Q: The starting design is a nanobody against fructose-6-phosphate aldolase from Cytophagales. How does it sit on its target?

Target: MYIIKVKGKAKIPNYIQIRDENFVLVAYFRADRPMKNMEKFGLEGKEEALEALILGLPFGKLQKLEL

Starting nanobody: QVQLQESGGGLVQPGSSLRLSCAASGFTFSNYLMHWVRQAPGKGPEWVSIIDQDSDFINYATSVKGRFSISRDNPSKTLYLQMNSLRPEDSAVYYCARDDINSAYPSPMERGYDYRGQGTQVTVSS

Computed backbone of the complex, before any changes:
């Protein structure tokens, strides 16, 4: 899976996109809130690690999601 | 107004090389990740490759890794795909696609990339 942080504008908050191996969008959530349905993506139990990763992500740069 | 125009396809023998070009207009090319996607007759689209804005992140489908090379020239607003060691299974219409990194709330999110031109035909046969 791949992850990118999208910078929000005006009243739109920053968002996270999660993409599959074909770069199709599979999850989309606010960067400042917990991801829902983490078990569906094999991320159960990795909530704190994901939050730390998101804080350090550059905007607009796609990266491989490795936790 | 977003326009993508693919070129450089042709009929070639197995083992040949081709270089595809994609001319972009109507948007700030350097701000967007770009993809190559291909579609063979009777099949759905197959993702081929991605390149980010400054060419730091590049990846390929397993079927083409080591044979294909994606590149871009931001001043000329052009995306490239160098295809080496072509095989009959590479025969398809090839499209470039803009990745929408600024996608709004989920209503447009069937795919992470959009806007394709007419494509360019690549046919690899003996």
């Amino acid at each position: 899976m791949y992850i990118i942080k999208v910078k929000g504008k005006a009243k739109i908050p920053n968002y996270i996109q999660i993409r599959d191996e074909n770069f199709v969008l599979v999850a989309y959530f606010r960067a400042d809130r917990p991801m829902k349905n983490m078990e569906k993506f094999g991320l159960e139990g990795k909530e704190e690690a994901l939050e730390a990763l998101i804080l350090g992500l550059p905007f607009g740069k796609l990266q491989k999601l490795e936790l | 107004q977003v326009q993508l125009q693919e070129s450089g396809g042709g009929l070639v023998q197995p083992g040949s090389s081709l270089r595809l070009s994609c001319a972009a207009s109507g948007f700030t090319f350097s701000n967007y990740l770009m993809h190559w996607v291909r579609q063979a007759p009777g099949k759905g689209p197959e993702w081929v490759s991605i390149i980010d804005q400054d060419s730091d992140f590049i990846n390929y489908a397993t079927s083409v890794k080591g044979r294909f090379s994606i590149s871009r020239d931001n001043p000329s607003k052009t995306l490239y795909l160098q295809m080496n060691s072509l095989r009959p299974e590479d025969s398809a219409v090839y499209y470039c696609a803009r990745d929408d990194i600024n996608s709004a709330y989920p209503s447009p999110m069937e795919r992470g990339y959009d806007y394709r031109g007419q494509g360019t035909q690549v046919t690899v046969s003996s």

A: The structures and binding effects are computed, not measured, and may be mistaken. Numbering runs sequentially along each chain, with no antibody scheme.

The nanobody's His35, Trp47, Ile50, Phe57 and Asn59 gather around Phe23 in a target loop. Phe57 also reaches target Tyr2 and Leu62, Asn59 hydrogen-bonds to that tyrosine, and Leu33 in CDR1 rests against that leucine. In CDR2, Asp52, Asp54 and Asp56 form salt bridges with target Lys61, while Gln53 hydrogen-bonds to the backbone of target Gly60. In CDR3, Asp99 pairs with target Arg19, Ile101 lies against target Ile4, and Pro106 and the Ser103 backbone meet target Tyr28.

Q: What happens in the first step, with N102H and E110Q?

A: The pair ranks higher and becomes the best design so far. Both swaps are in CDR3. Asn102 grazes target Val6, whereas histidine has no steady partner, and position 110 trades a faint contact with target Val24 for one with Leu25. These contacts don't explain the gain, and neither swap can be credited alone.

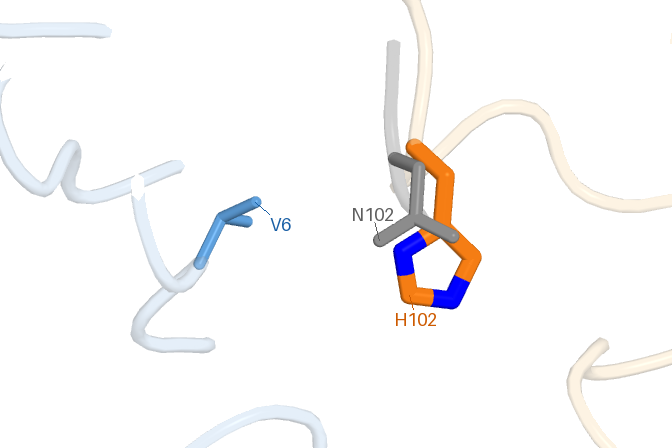
N102H near target Val6, with the old side chain gray, the new one orange and the target's residues blue. Dashes in these pictures mark polar contacts in a single prediction; a bond that most other predictions lack is treated as absent in the text.

Q: What about F57A?

A: It ranks far lower than the best design so far. The CDR2 ring spans target Tyr2, Phe23 and Leu62, and with alanine the nanobody has no reliable predicted placement. A methyl group probably cannot fill the space between those large side chains.

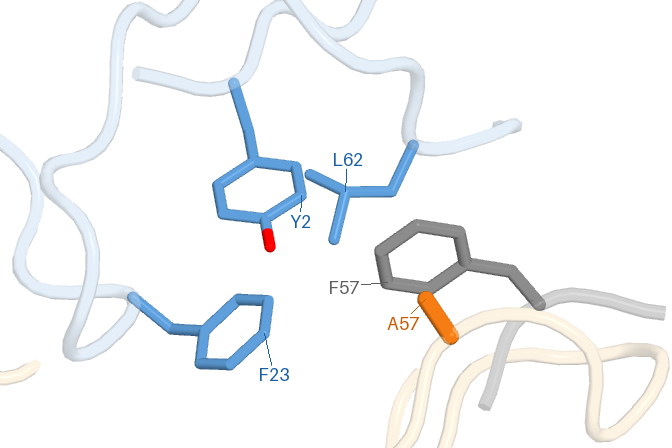
F57A with target Tyr2, Phe23 and Leu62.

Q: And D99Q, in CDR3?

A: This is expected to be a much weaker binder. Glutamine gives up the salt bridge to target Arg19 and leans on target Phe23. The nanobody shifts, and its Phe57 and Asn59 lose that ring. A neutral amide seems a poor substitute for a negative charge facing arginine.

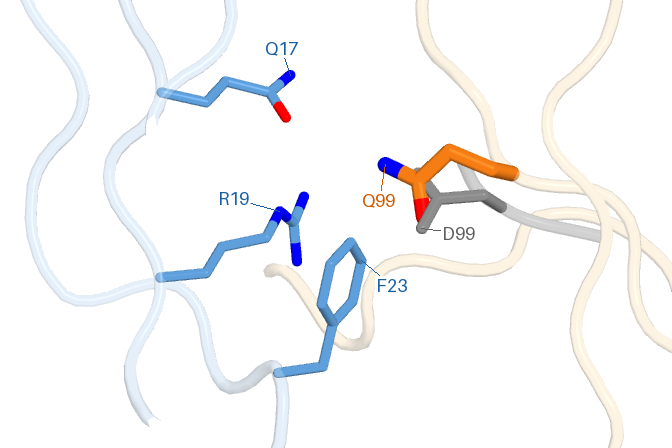
D99Q with target Gln17, Arg19 and Phe23.

Q: How do N59L and P106L fare together?

A: They rank lower. Leu59 lies against target Tyr2 and Phe23 but cannot make asparagine's hydrogen bond to the tyrosine. Leu106 loses proline's contact with target Tyr28. Elsewhere, binder Trp47 parts from target Asn22, and binder Asp56 from target Lys61. Either swap could be responsible.

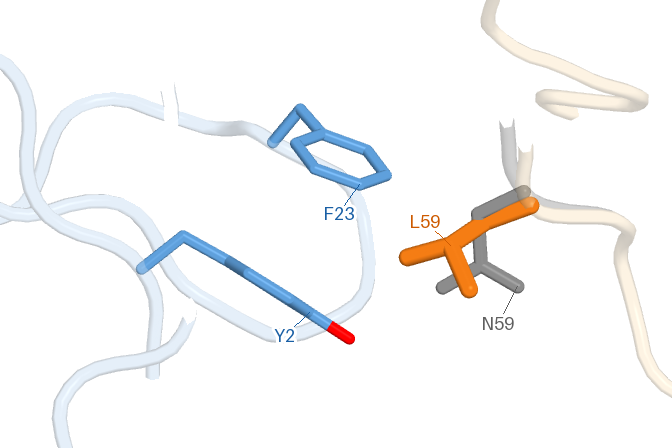
N59L with target Tyr2 and Phe23.

Q: What does D100L do?

A: The design ranks far lower. Asp100 in CDR3 has no stable contact with the target, while leucine brushes target Arg19 and the neighboring Ile101 gains contact with target Gly60. That doesn't account for the drop. The aspartate may help shape its own loop.

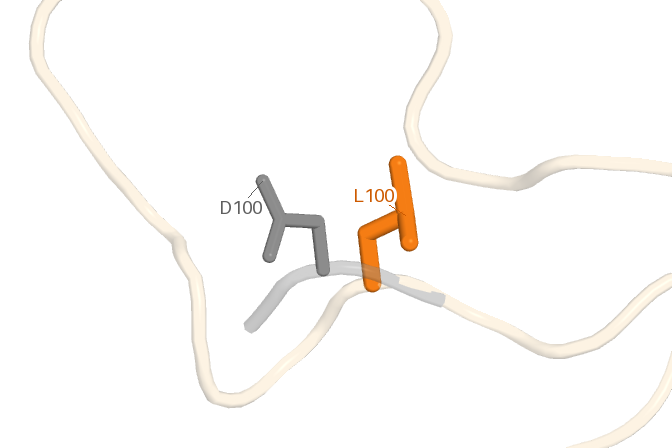
D100L in the nanobody.

Q: What comes of N59M on its own?

A: It ranks about the same, so Asn59 stays. Methionine keeps the contact with target Phe23 and loses the hydrogen bond to target Tyr2. That bond appears dispensable, at least when a flexible, nonpolar side chain takes over.

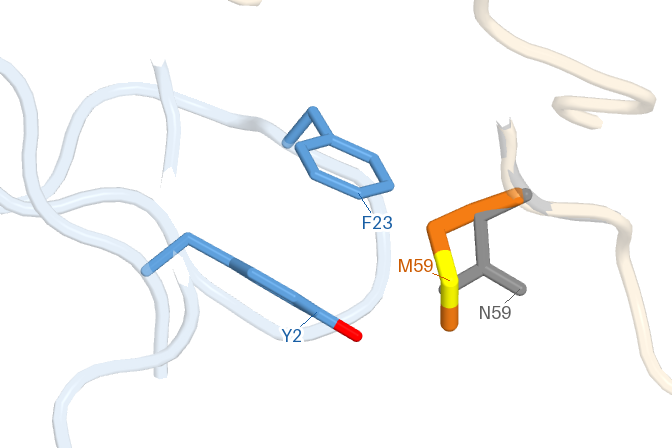
N59M with target Tyr2 and Phe23.

Q: Suppose the step is I50L with D99Y?

A: A weaker binder is expected. Leu50 in CDR2 keeps target Phe23 and adds Leu62. Tyr99 replaces the salt bridge with hydrogen bonds to target Gln17 and Arg19, and lies against Arg19 and Phe23. The pose moves, bringing CDR3 onto target Val6, Leu25 and Tyr28 but taking binder Phe57 and Asn59 off Phe23. The new contacts apparently fail to repay what is lost, though the two swaps' effects can't be separated.

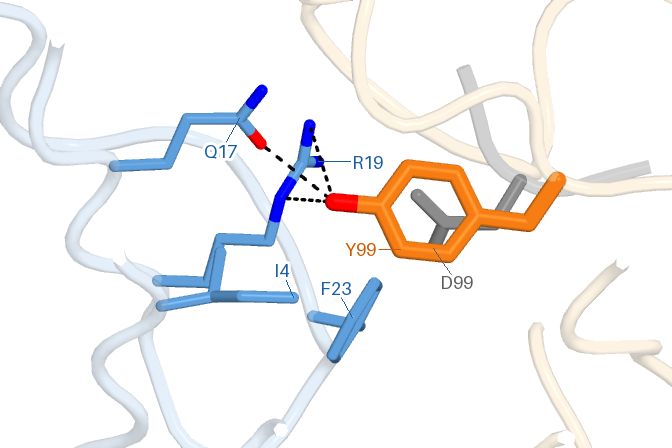
D99Y with target Ile4, Gln17, Arg19 and Phe23.

Q: What about D52Y, in CDR2?

A: It ranks far lower. Asp52 forms a salt bridge with target Lys61, and the tyrosine variant finds no convincing pose. Lost charge, a bulky ring in a space suited to aspartate, or both could be the cause.

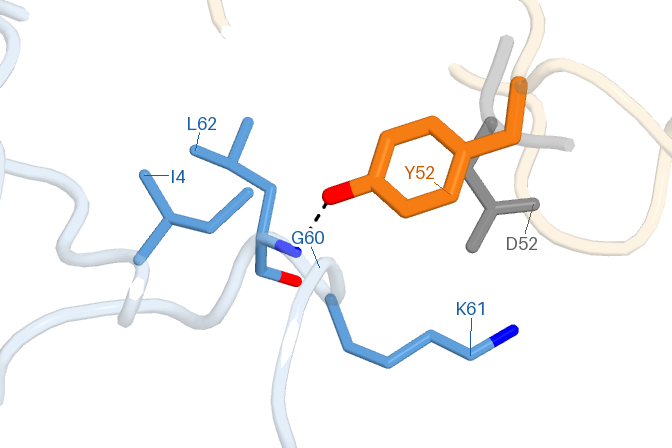
D52Y with target Ile4, Gly60, Lys61 and Leu62.

Q: And P108G with Y113W?

A: The ranking is essentially unchanged, and neither CDR3 swap is kept. Pro108 only skims target Tyr28, and glycine has no lasting contact. Tyr113 hydrogen-bonds to the backbone of target Asn22 and rests on Phe23, whereas tryptophan merely grazes both. These positions seem tolerant, unless the swaps offset each other.

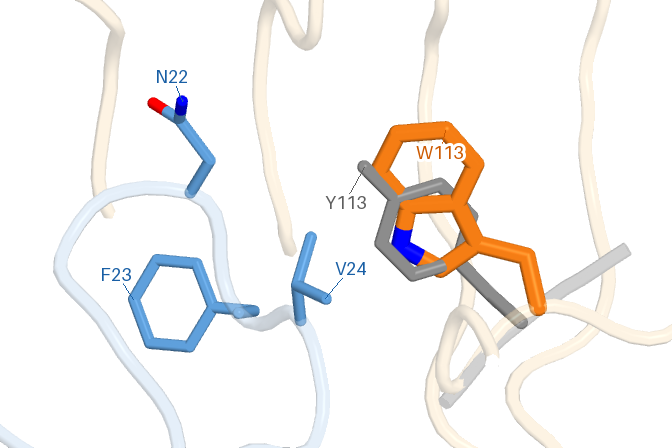
Y113W with target Asn22, Phe23 and Val24.

Q: How does D54P with I101A compare?

A: It is expected to be a far weaker binder. Pro54 loses the salt bridge to target Lys61. Nearby, binder Asp56 also lets go of that lysine and Gln53 loses its bond to target Gly60, suggesting that proline's rigid backbone distorts CDR2. Ala101 still meets target Ile4, but offers less nonpolar surface than isoleucine. Both may contribute.

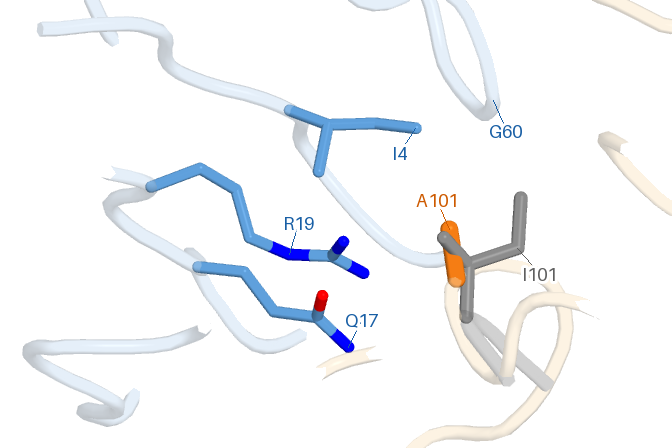
I101A with target Ile4, Gln17, Arg19 and Gly60.

Q: What about N59I and I101R?

A: Together they rank lower. Ile59 touches target Tyr2 and Phe23 without the hydrogen bond. Arg101 leaves target Ile4 and only just reaches Val6. Binder Ile50 gains target Leu62, but binder Asp56 and Asp99 lose their salt bridges, and Phe57 comes off target Phe23. A positive charge plausibly suits neither the nonpolar Ile4 nor the nearby target Arg19, although this step doesn't isolate it.

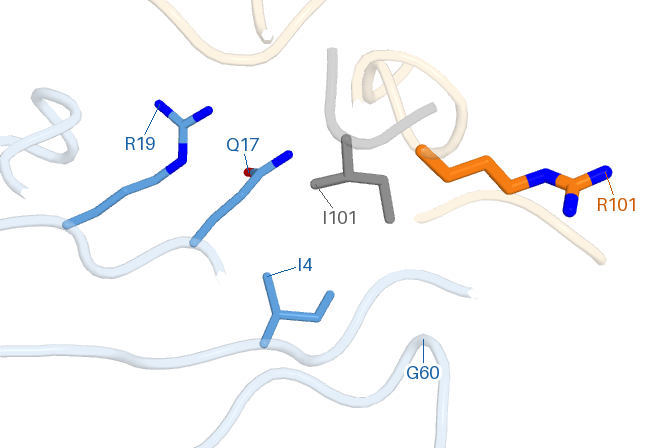
I101R with target Ile4, Gln17, Arg19 and Gly60.

Q: And L33R with P106I?

A: That combination ranks lower. Arg33 exchanges leucine's contact with target Leu62 for a hydrogen bond to the Gly60 backbone, and Ile106 sits more loosely on target Tyr28 than proline does. The nanobody shifts: its Gln53 loses Gly60, and its Asp54 and Asp56 lose target Lys61. Binder Asn59 gains packing against target Tyr2 and binder Arg111 a backbone hydrogen bond to target Arg19, but binder Lys65 ends up near the like-charged target Lys64. The poorer charge pairing may outweigh those gains.

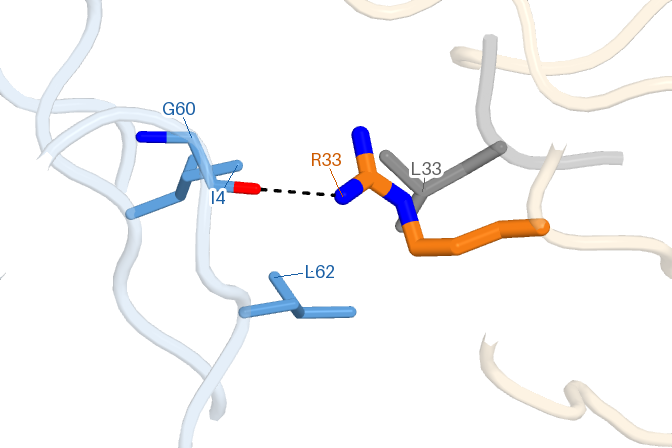
L33R with target Ile4, Gly60 and Leu62.

Q: What does S107E do?

A: It ranks about level with the best design so far and is not carried forward. Ser107 in CDR3 lightly touches target Tyr28, and glutamate finds no steady partner, so there is probably little to gain or lose.

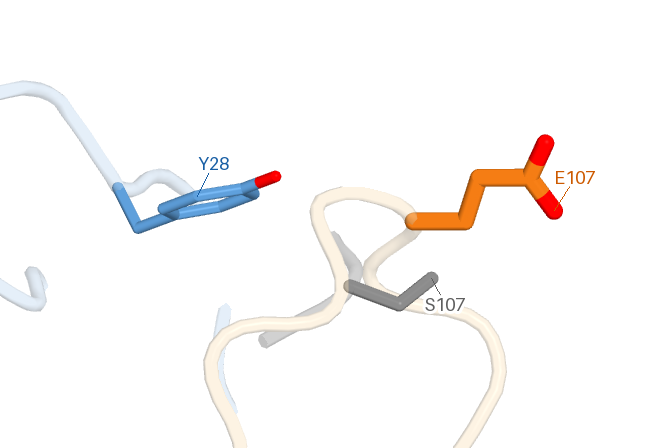
S107E with target Tyr28.

Q: How about I101L and Q110L?

A: The result is expected to be a weaker binder. Leu101 meets target Ile4 as isoleucine does, and Leu110 grazes target Leu25 as glutamine does, so the contacts offer no explanation. Different branching at 101 or an exposed greasy side chain at 110 might matter.

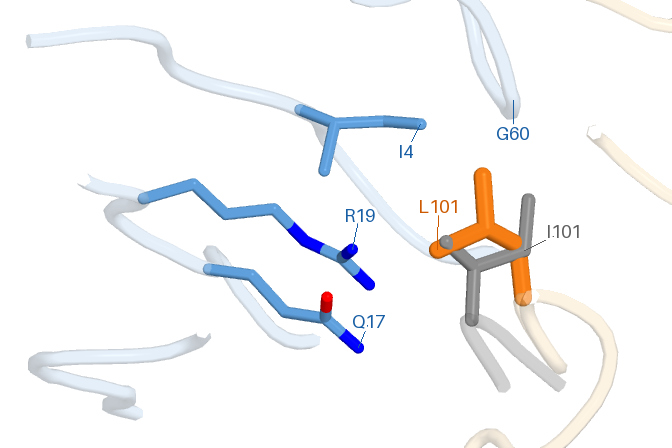
I101L with target Ile4, Gln17, Arg19 and Gly60.

Q: What happens with G112D?

A: It ranks higher and joins N102H and E110Q in the best design so far. Gly112 in CDR3 skims target Arg19, Phe23 and Leu25, while aspartate holds no steady contact. The pose shifts, however, so that binder Ile101 and His102 settle against target Val6, and binder Pro106 against target Leu25. The benefit looks indirect: replacing a flexible glycine may favor a loop shape that fits better.

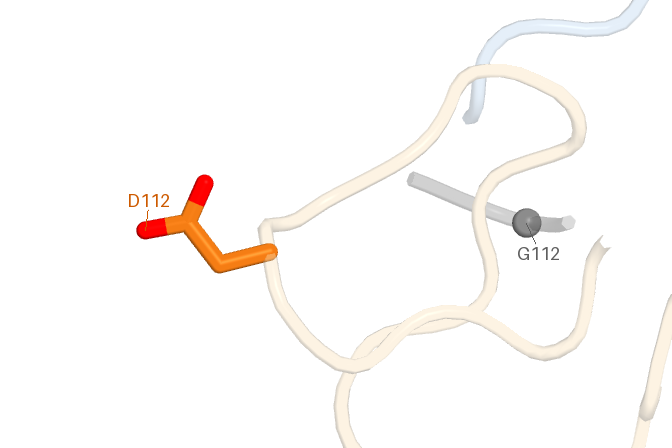
G112D, with the old binder laid onto the new pose.

Q: And L33M, in CDR1?

A: This ranks lower than the design it is made from. Both side chains rest on target Leu62, so the contacts leave the reason open. Methionine is more flexible and may pay more to be held still, without gaining a partner.

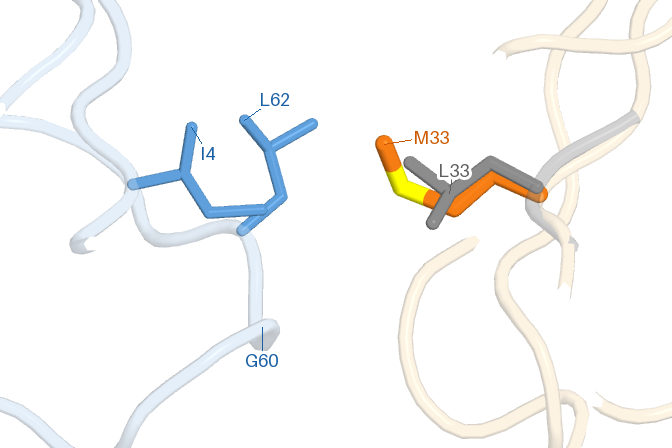
L33M with target Ile4, Gly60 and Leu62.

Q: What about D54W with I101Y?

A: They are expected to make a weaker binder. Trp54 lies against target Gly60 and Lys61 instead of forming a salt bridge. Tyr101 keeps isoleucine's contacts with target Ile4 and Val6 and its backbone hydrogen bond to Gln17, and adds Gly60. Meanwhile, binder Trp47 loses target Asn22, and binder His102 loses target Val6. The added bulk may not make up for the missing charge and displaced contacts.

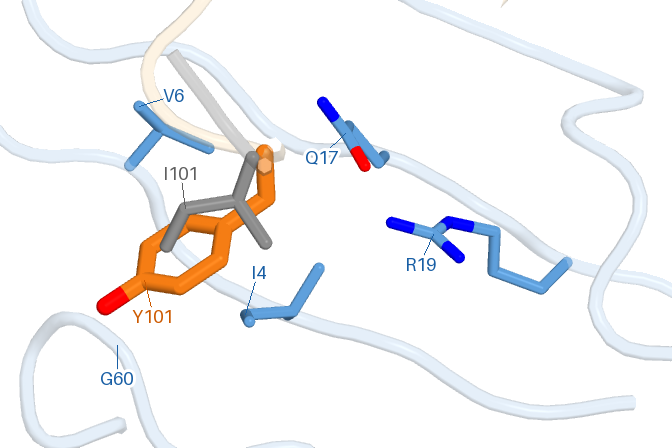
I101Y with target Ile4, Val6, Gln17, Arg19 and Gly60.

Q: How does D99G fare?

A: It ranks far lower. Glycine removes the side chain that pairs with target Arg19, and no dependable pose emerges. The glutamine and tyrosine variants also lack that charge and also fall, which points to the salt bridge as an anchor.

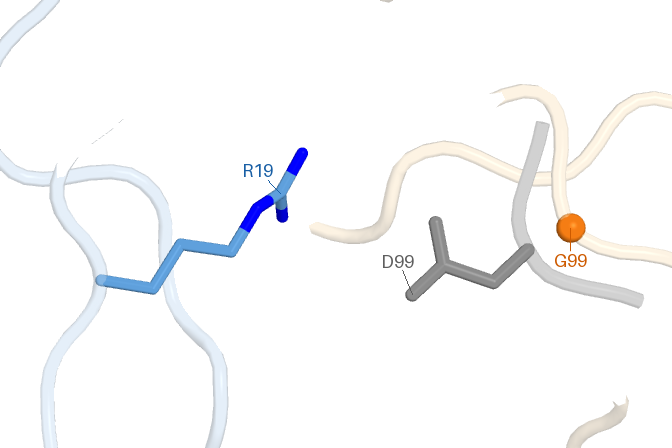
D99G with target Arg19.

Q: And L33F with A104F?

A: This is expected to be a stronger binder, and both swaps are kept. Phe33 retains target Leu62 and extends to Ile4. In CDR3, Ala104 has no steady partner, whereas Phe104 lies against target Tyr28. Binder Gln53 loses its bond to target Gly60, and binder Ile101 its contact with target Val6. The rings probably cover enough nonpolar surface to compensate, but neither is tested alone.

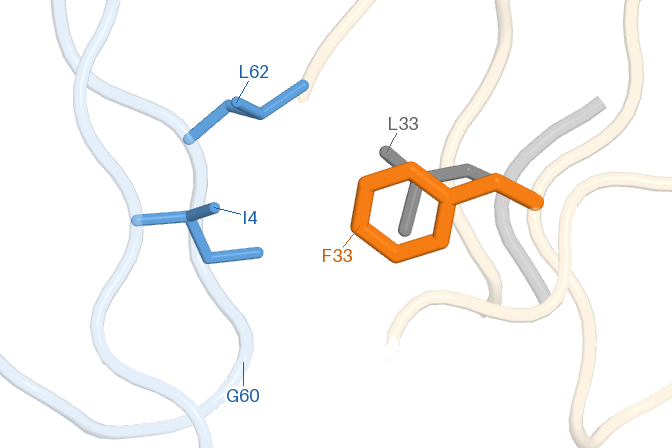
L33F with target Ile4, Gly60 and Leu62.

Q: Which design comes out best overall?

A: The one carrying L33F, N102H, A104F, E110Q and G112D. It ranks far higher than the start, and its interface is predicted with confidence.

Its sequence is: QVQLQESGGGLVQPGSSLRLSCAASGFTFSNYFMHWVRQAPGKGPEWVSIIDQDSDFINYATSVKGRFSISRDNPSKTLYLQMNSLRPEDSAVYYCARDDIHSFYPSPMQRDYDYRGQGTQVTVSS

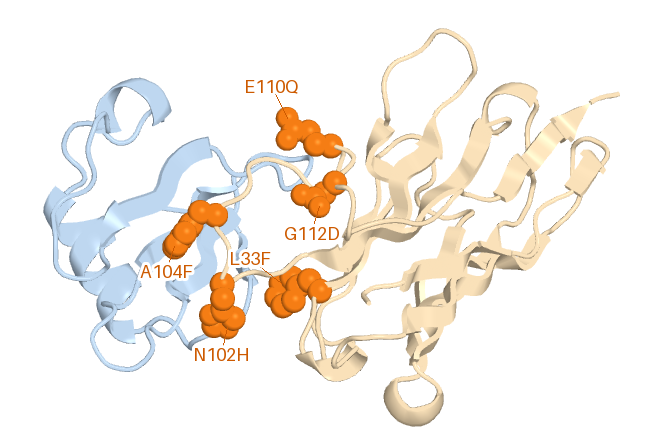
The whole final complex, with the target pale blue, the binder pale orange and side chains that differ from the start as orange spheres.

Q: So what does this target want from a binder?

A: The predictions favor nonpolar packing supported by well-placed negative charges. The clearest needs are binder Phe57 against target Tyr2, Phe23 and Leu62, binder Asp99 facing target Arg19, and binder Asp52 facing target Lys61. The binder's Asp54 and Asp56 share that lysine, while its Trp47, Ile50 and Asn59 surround Phe23, with methionine tolerated at 59.

On the less certain evidence of paired swaps, they favor isoleucine at 101 against target Ile4, and aromatic rings at 33 and 104 to cover target Ile4, Leu62 and Tyr28. They also favor aspartate at 100 and 112, perhaps for the shape of CDR3.

The changes to avoid, by these predictions, are removing the acidic anchors, shrinking Phe57, and probably putting arginine at 33 or 101 or proline at 54. Extra contacts tend not to help when they cost a salt bridge to target Arg19 or Lys61.